# Shaping a nanobody against a Dictyostelium EF1B exchange domain

The target is the guanine nucleotide exchange domain of a translation elongation factor EF1B beta/delta protein from Dictyostelium, and the binder is a 116-residue nanobody. All structures and binding changes here are a computational model's predictions, not observations.

Target sequence: MTGKISIVFRVSPLDEETDIKEVESKVRSITKEGLLWGDSKIEPVFGDIKLLKILAVIDSSVSVEDIEQEISDFDDLVQSVTCENMSLI

Starting nanobody: QVQLVESGGGLVRTGGSLRLSCAASGSISSDAFIKWYRQAPGLQREWIATILNEEYQSYASSVEGRFTGSRENEETVYLYLNNLEPEDTAVYYCEVWDAFDDTSYWGQGTQVTVSS

The two are predicted to dock like this:
């Protein structure tokens, strides 16, 4: 049975002045066969610093590394991206 | 803590249908994955379905086309079992898994028995 993968991308904005809604919009603009974006949450990290967590469901054939690279390539909006809670579903 | 109770199981003849319910004591997040499993006597628990929303649902090949899951509301999820076969006899369980928190809740199970 070909499985799907649940993954939460944790995306840090470039700086405090970066609009986290713009970050989310750019991340959601990424399209790939076998990629479905789910809900997102905006979380305070410390003080006024906020980050984006966004759920993705991907086919097991889709490269997580490629998605991470596309997110990090938004150099004007994204400081970093990491993956959390990756699970076969 | 959310508590889950499955219900709707029972005795049914081959070819019959049942609707199982998974009822939560609180609100099930729209972000949570609803997973269904079953366990026949002497066997390991088998995954059979995962439901996130209308756009994502997946089923084990043994039940695809016959079983359909749905979210009724924030507290209740259904699994529709159609065209049942004796091999579907098992205790059925639901799990709610929140991918953001990596937390799971499980029910106690409901018995489904399919007679020839």
């Amino acid at each position: 049975m070909t499985g799907k993968i649940s993954i939460v991308f944790r995306v840090s904005p470039l700086d405090e002045e970066t609009d986290i809604k713009e970050v989310e919009s750019k991340v959601r603009s990424i399209t790939k066969e076998g990629l479905l974006w789910g809900d997102s949450k905006i979380e305070p990290v410390f003080g006024d610093i906020k980050l984006l967590k966004i759920l993705a469901v991907i086919d097991s054939s889709v490269s997580v590394e490629d998605i991470e690279q596309e997110i990090s390539d938004f150099d004007d909006l994204v400081q970093s991206v990491t993956c959390e809670n990756m699970s076969l579903i | 803590q959310v508590q889950l109770v499955e219900s709707g199981g029972g005795l049914v003849r081959t070819g019959g249908s049942l609707r199982l319910s998974c009822a939560a004591s609180g609100s099930i997040s729209s972000d949570a994955f609803i997973k269904w499993y079953r366990q026949a006597p002497g066997l390991q628990r088998e995954w059979i379905a995962t439901i996130l929303n209308e756009e994502y649902q997946s089923y084990a090949s043994s039940v695809e086309g016959r079983f359909t899951g749905s979210r009724e509301n924030e507290e209740t999820v259904y699994l529709y079992l159609n065209n049942l076969e004796p091999e579907d006899t098992a205790v059925y369980y639901c799990e709610v898994w929140d991918a953001f928190d990596d937390t799971s809740y499980w029910g106690q199970g409901t018995q489904v028995t399919v007679s020839s």

The nanobody sits against the target's strands and C-terminal tail. In CDR1, S30 and D31 meet target D39, while F33 rests on target S6, L55, V57 and I89. Y56 of CDR2 shares that patch, and CDR3 lays F100 across target V8, K41, K53, L55 and their neighbours.

Numbering runs sequentially along each chain, not by an antibody scheme. Each design mutates the best one so far, called the parent.

## E54D, W97Y and A99P

Binder E54 has no lasting target contact, W97 lies against target S6 and S87, and A99 hydrogen-bonds through its backbone to target N85. Our model estimates that the three mutations together boost binding greatly, making this design the parent.

Y97 keeps S87 and hydrogen-bonds to the N85 backbone. P99 retains the backbone bond and reaches target L55, while D54 stays clear. Elsewhere, binder K35 gains target I89, Y56 gains target L36, and F100 loses target I54. Proline may steady CDR3, but no single mutation can take the credit.

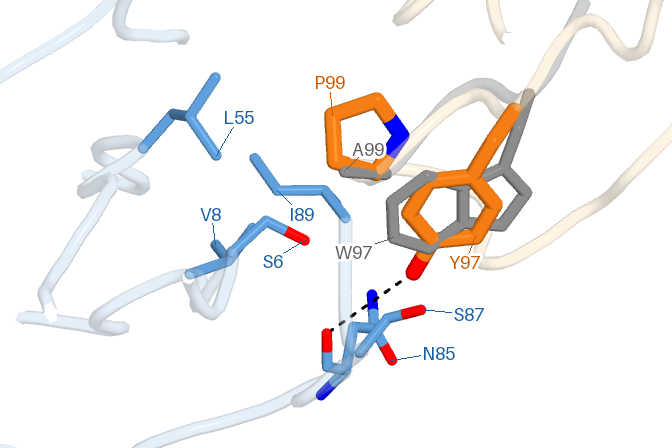
W97Y and A99P near target S6, L55, N85 and S87, with old side chains gray, new ones orange and target residues blue. These views use one predicted model apiece and draw its polar contacts as dashes; the text counts only contacts that most of the models share.

## D31M, F33Y and Y56F

Binder D31 sits by target D39 and forms a salt bridge with target K41. F33 and Y56 share target V57 and I89. The combination's predicted call: far worse.

M31 touches target G38, D39 and L55, but Y33 loses L55 and V57, and F56 loses L36 and V57. Binder F100 also gives up its backbone bond to target N85. Poorer coverage of the hydrophobic patch is a plausible cause.

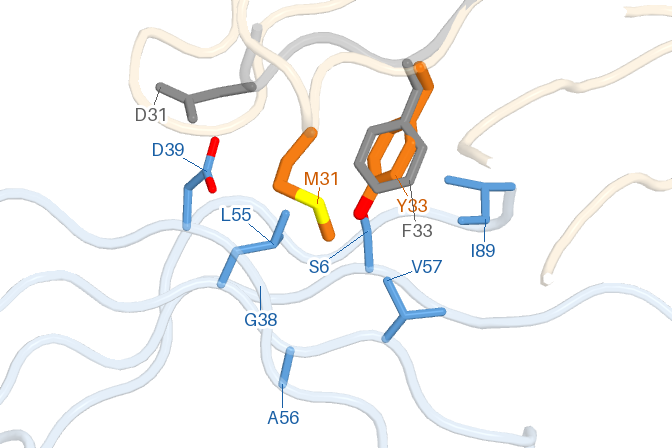
F33Y and D31M with target S6, D39, L55, V57 and I89.

## K35R

In the parent, K35 touches target I89 and hydrogen-bonds to the backbone of target L88. K35R is predicted to weaken binding.

Arginine keeps the bond but loses I89. Its broad, flat tip may fit less well beside the target's tail, despite the conserved charge.

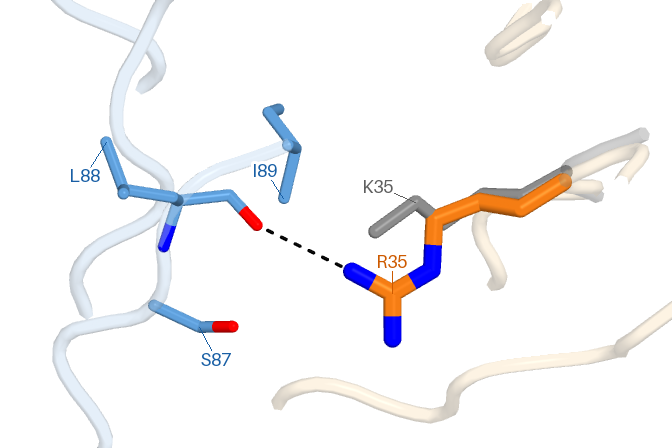
K35R beside target S87, L88 and I89.

## D31R, Y56W and F100T

Binder D31 meets target D39 and K41, and Y56 covers target K4, L36, V57 and I89. F100 spans target V8, K41, K53 and L55. Our model estimates that these mutations diminish binding sharply.

The design cannot be placed reliably on the target, so its contacts are unknown. Threonine would offer much less surface than phenylalanine, but any of the mutations could be responsible.

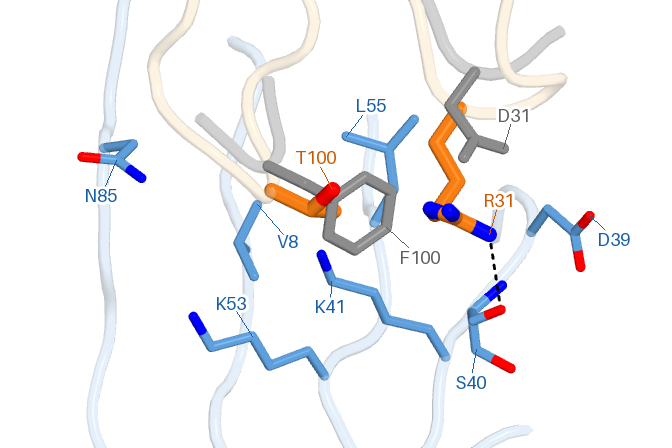
F100T and D31R with target V8, D39, K41, K53 and L55.

## D31S

Binder D31 pairs with the positive K41 of the target but also sits close to the negative D39. D31S earns a predicted call of better and becomes the parent.

S31 hydrogen-bonds to D39 through both side chain and backbone, and binder F100 picks up target S40. Replacing repulsion with hydrogen bonding apparently outweighs the lost salt bridge.

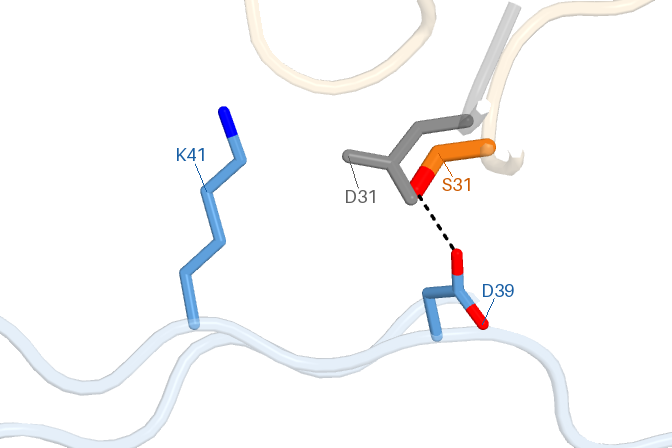
D31S beside target D39 and K41.

## Y97I

Binder Y97 rests against target S87. Y97I is expected to weaken binding greatly.

Isoleucine makes no persistent contact, and the backbone bonds from binder S31 to target D39 and from F100 to target N85 disappear. These distant losses suggest that the ring helps seat the whole nanobody.

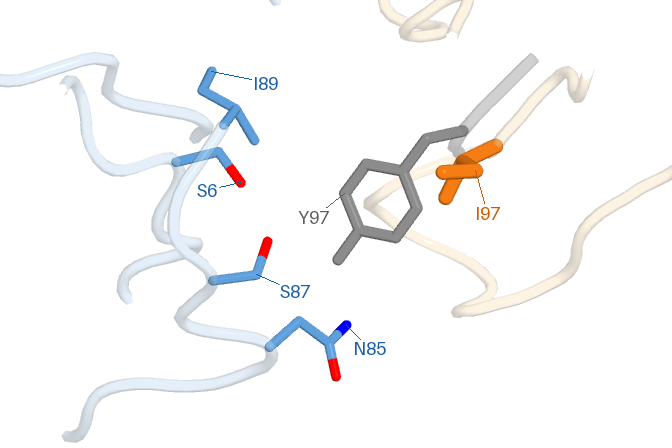
Y97I with target S6, N85, S87 and I89.

## S31N

The parent's S31 is hydrogen-bonded to target D39. Our model estimates that S31N diminishes binding.

Asparagine still touches D39 but does not bond to it. Being neutral and polar seems insufficient here, and the shorter serine probably has the more suitable geometry.

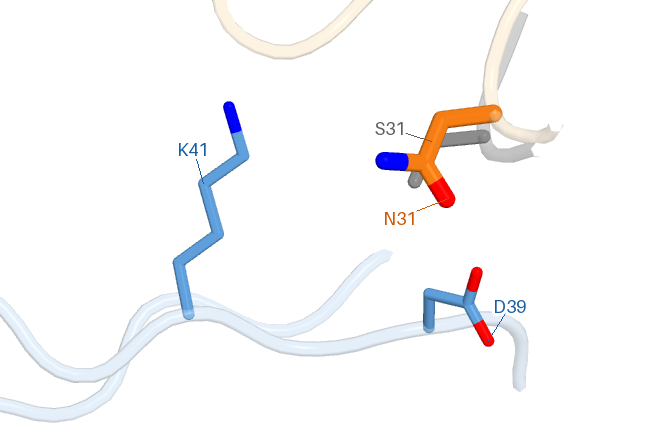
S31N beside target D39 and K41.

## Y97P

This design again replaces binder Y97, the neighbour of target S87. The computed call for Y97P: far worse.

No dependable binding arrangement emerges. Like isoleucine, proline lacks the aromatic ring, and its constrained backbone may also distort the base of CDR3.

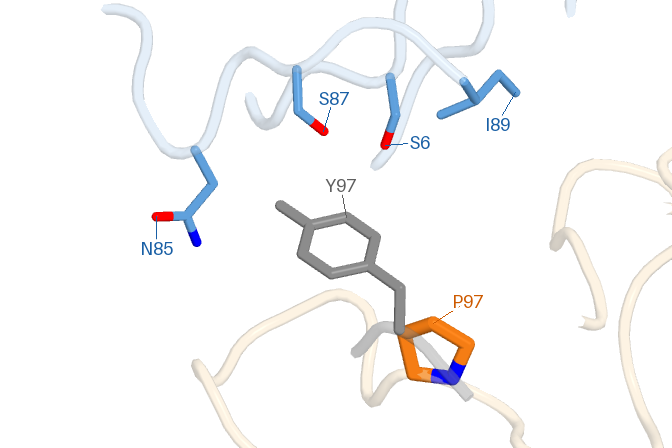
Y97P with target S6, N85, S87 and I89.

## F33L

Binder F33 bridges target S6, L55, V57 and I89. F33L is predicted to weaken binding substantially.

Leucine reaches only S6. Binder Y97 comes away from target S87, and S31 and F100 lose their backbone bonds. Although hydrophobic, leucine is probably too small to span this patch.

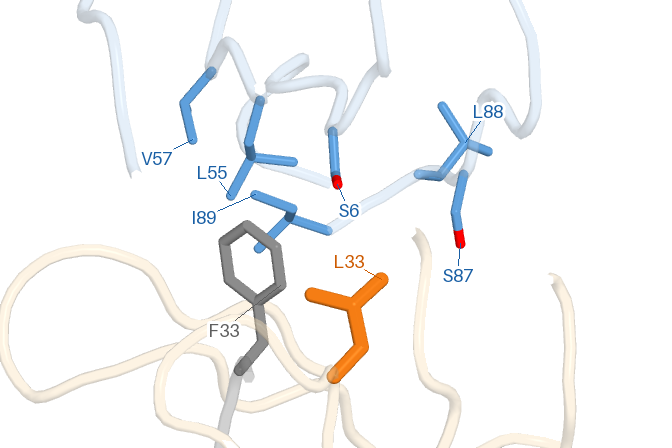
F33L among target S6, L55, V57 and I89.

## F33V

Here valine replaces the same ring, which lies on target S6, L55, V57 and I89. Our model estimates that F33V diminishes binding.

Only the I89 contact survives, again suggesting an underfilled site. Valine costs less than leucine and spares the surrounding contacts, though it is unclear why.

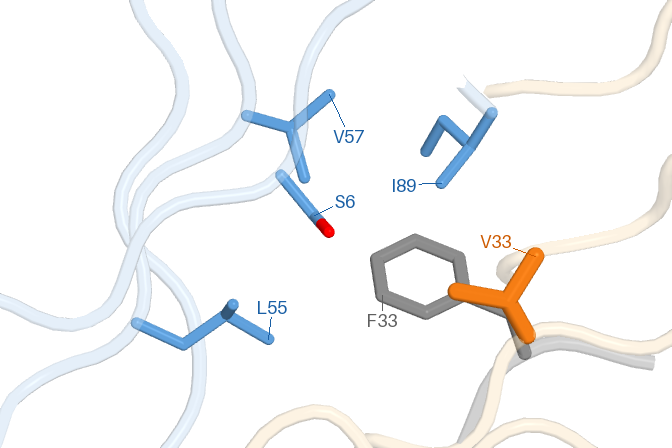
F33V among target S6, L55, V57 and I89.

## K35V, Y56Q and P99F

Binder K35 and Y56 both touch target I89, while P99 rests on target L55 and bonds to N85. For this set, the predicted call is far worse.

The model finds no trustworthy placement. The design shortens a lysine, removes an aromatic ring and puts a bulky group in place of proline, and these effects cannot be separated.

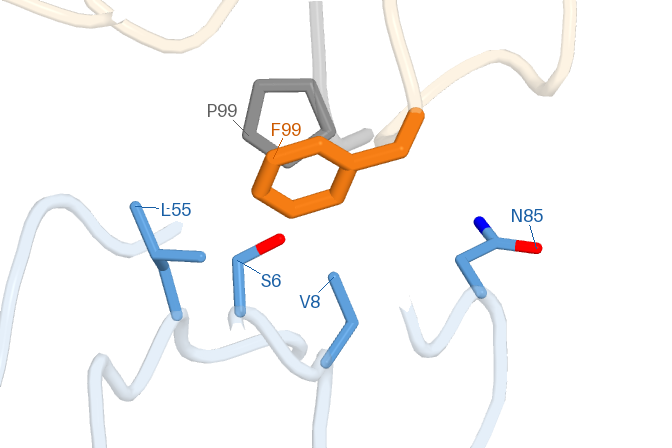
P99F with target S6, V8, L55 and N85.

## T50Y

Binder T50 hydrogen-bonds to the backbone of I89, the target's last residue. T50Y is expected to weaken binding.

Tyrosine gives up that bond and lies against target K4 and I89, both of which binder Y56 loses. Binder Y97 regains its bond to target N85, but S31 loses its backbone bond to target D39. The ring seems to trade a well-placed polar contact for surface that was already covered.

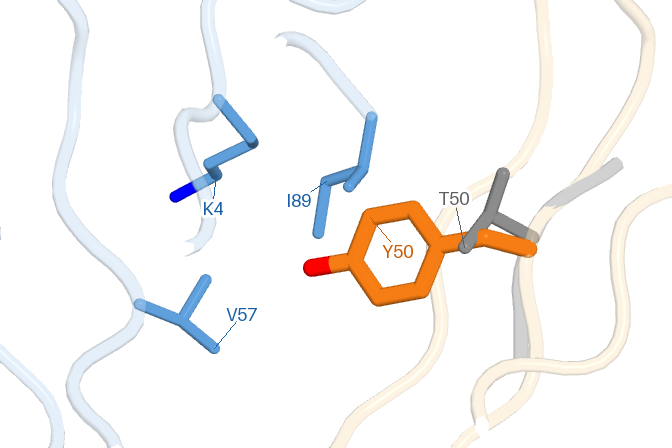
T50Y near target K4, V57 and I89.

## F33Y

This mutation, now made alone, adds a hydroxyl to the binder ring that covers target S6, L55, V57 and I89. Our model estimates that F33Y diminishes binding greatly.

Y33 hydrogen-bonds to S6 and keeps I89, but loses L55 and V57. Binder S31 also loses its backbone bond. Accommodating the hydroxyl probably shifts the ring off the hydrophobic residues that leucine and valine also miss.

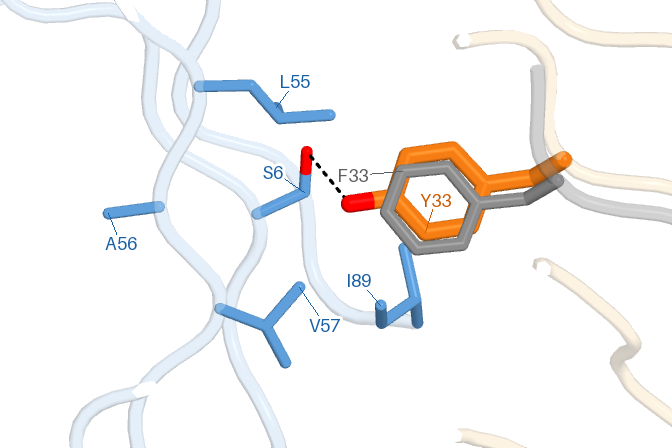
F33Y among target S6, L55, V57 and I89.

## Y56M

Binder Y56 touches target K4, L36, V57 and I89. Y56M draws a predicted call of no real difference, so the parent stays.

Methionine keeps L36 and V57 while releasing K4 and I89. Covering that hydrophobic pair may be this position's main job, and a flexible chain can apparently do it.

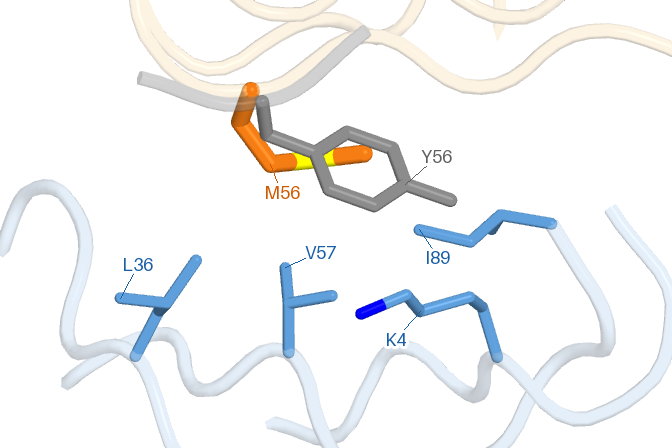
Y56M with target K4, L36, V57 and I89.

## S58E

Binder S58 has no consistent contact with the target. S58E is predicted to improve binding, and this design becomes the parent.

The longer glutamate reaches target T2 and K4, forming a salt bridge with the lysine. It likely helps by adding a complementary charge without displacing existing contacts.

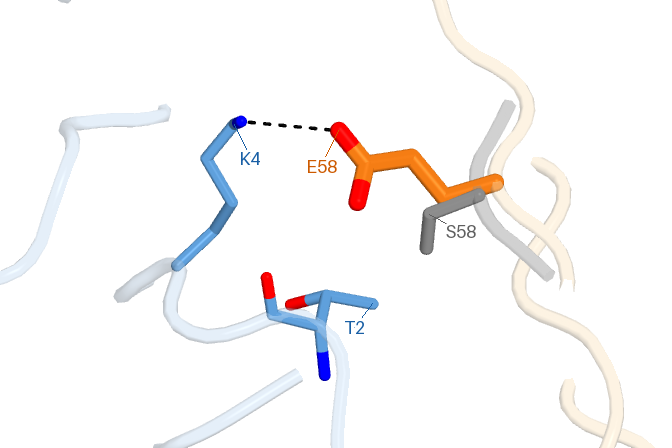
S58E beside target T2 and K4.

## E55G

Binder E55 only grazes target L36. Our model estimates that E55G diminishes binding sharply.

Glycine makes no stable contact, and the adjacent Y56 loses target L36, V57 and I89. The extra flexibility may loosen CDR2, which would explain how a residue with so little contact can matter so much.

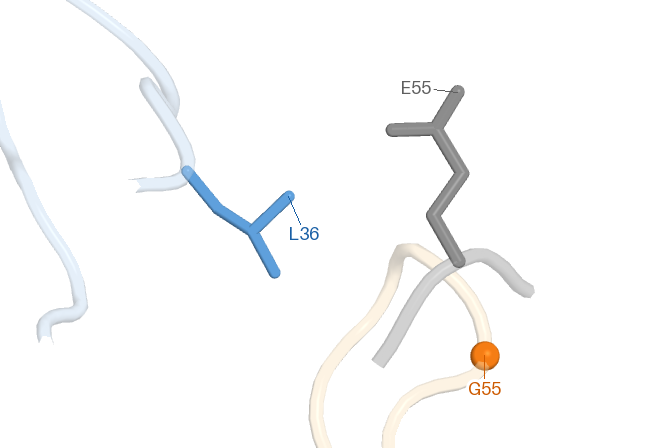
E55G near target L36.

## A32D, N53F and Q57V

None of binder A32, N53 or Q57 steadily touches the target. The trio's computed call: worse.

Binder F53 now lies on target L36, W37, G38 and V57, and L52 reaches target I89, while the other two new side chains stay clear. However, binder Y56 loses target K4 and V57, and S31 loses a hydrogen bond to target D39. The added surface may come at the expense of better interactions, though no mutation is tested alone.

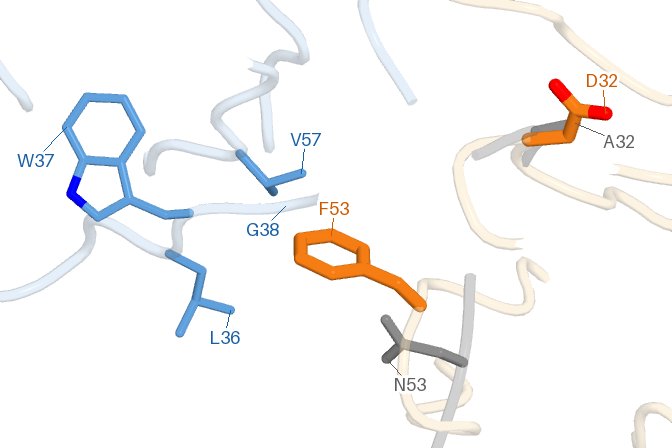
N53F and A32D with target L36, W37, G38 and V57.

## The resulting nanobody

The best design overall carries D31S, E54D, W97Y, S58E and A99P. It is predicted to bind far better than the starting nanobody, and its interface is modelled with confidence.

Final sequence: QVQLVESGGGLVRTGGSLRLSCAASGSISSSAFIKWYRQAPGLQREWIATILNDEYQEYASSVEGRFTGSRENEETVYLYLNNLEPEDTAVYYCEVYDPFDDTSYWGQGTQVTVSS

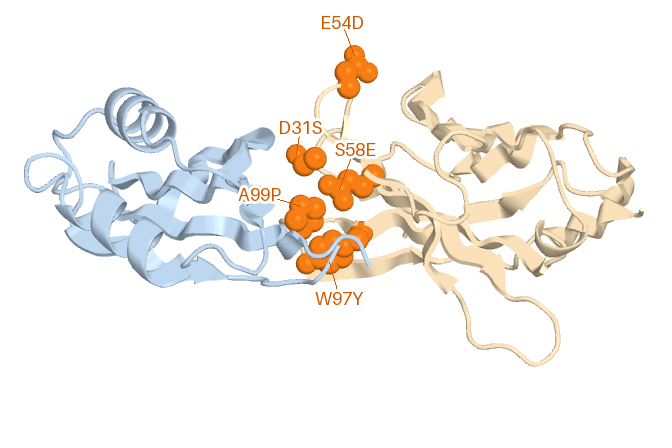
The final complex, with the target pale blue, the binder pale orange and the side chains that differ from the start shown as orange spheres.

## What this target wants from a binder

The predictions favor phenylalanine at binder position 33, spanning target S6, L55, V57 and I89. Both smaller side chains and an added hydroxyl fare worse. Position 56 appears to need hydrophobic coverage of target L36 and V57, from either tyrosine or methionine.

In CDR3, tyrosine is favored over isoleucine or proline at position 97. P99 and F100 rest on target L55 and bond to N85 through their backbones, though neither position is tested alone.

Around this core, the predictions favor well-fitted polar groups: serine at 31 for target D39, glutamate at 58 for target K4, and lysine at 35 and threonine at 50 for the target's tail. They argue against a negative charge facing target D39, glycine at binder position 55, and bulky additions that displace established contacts.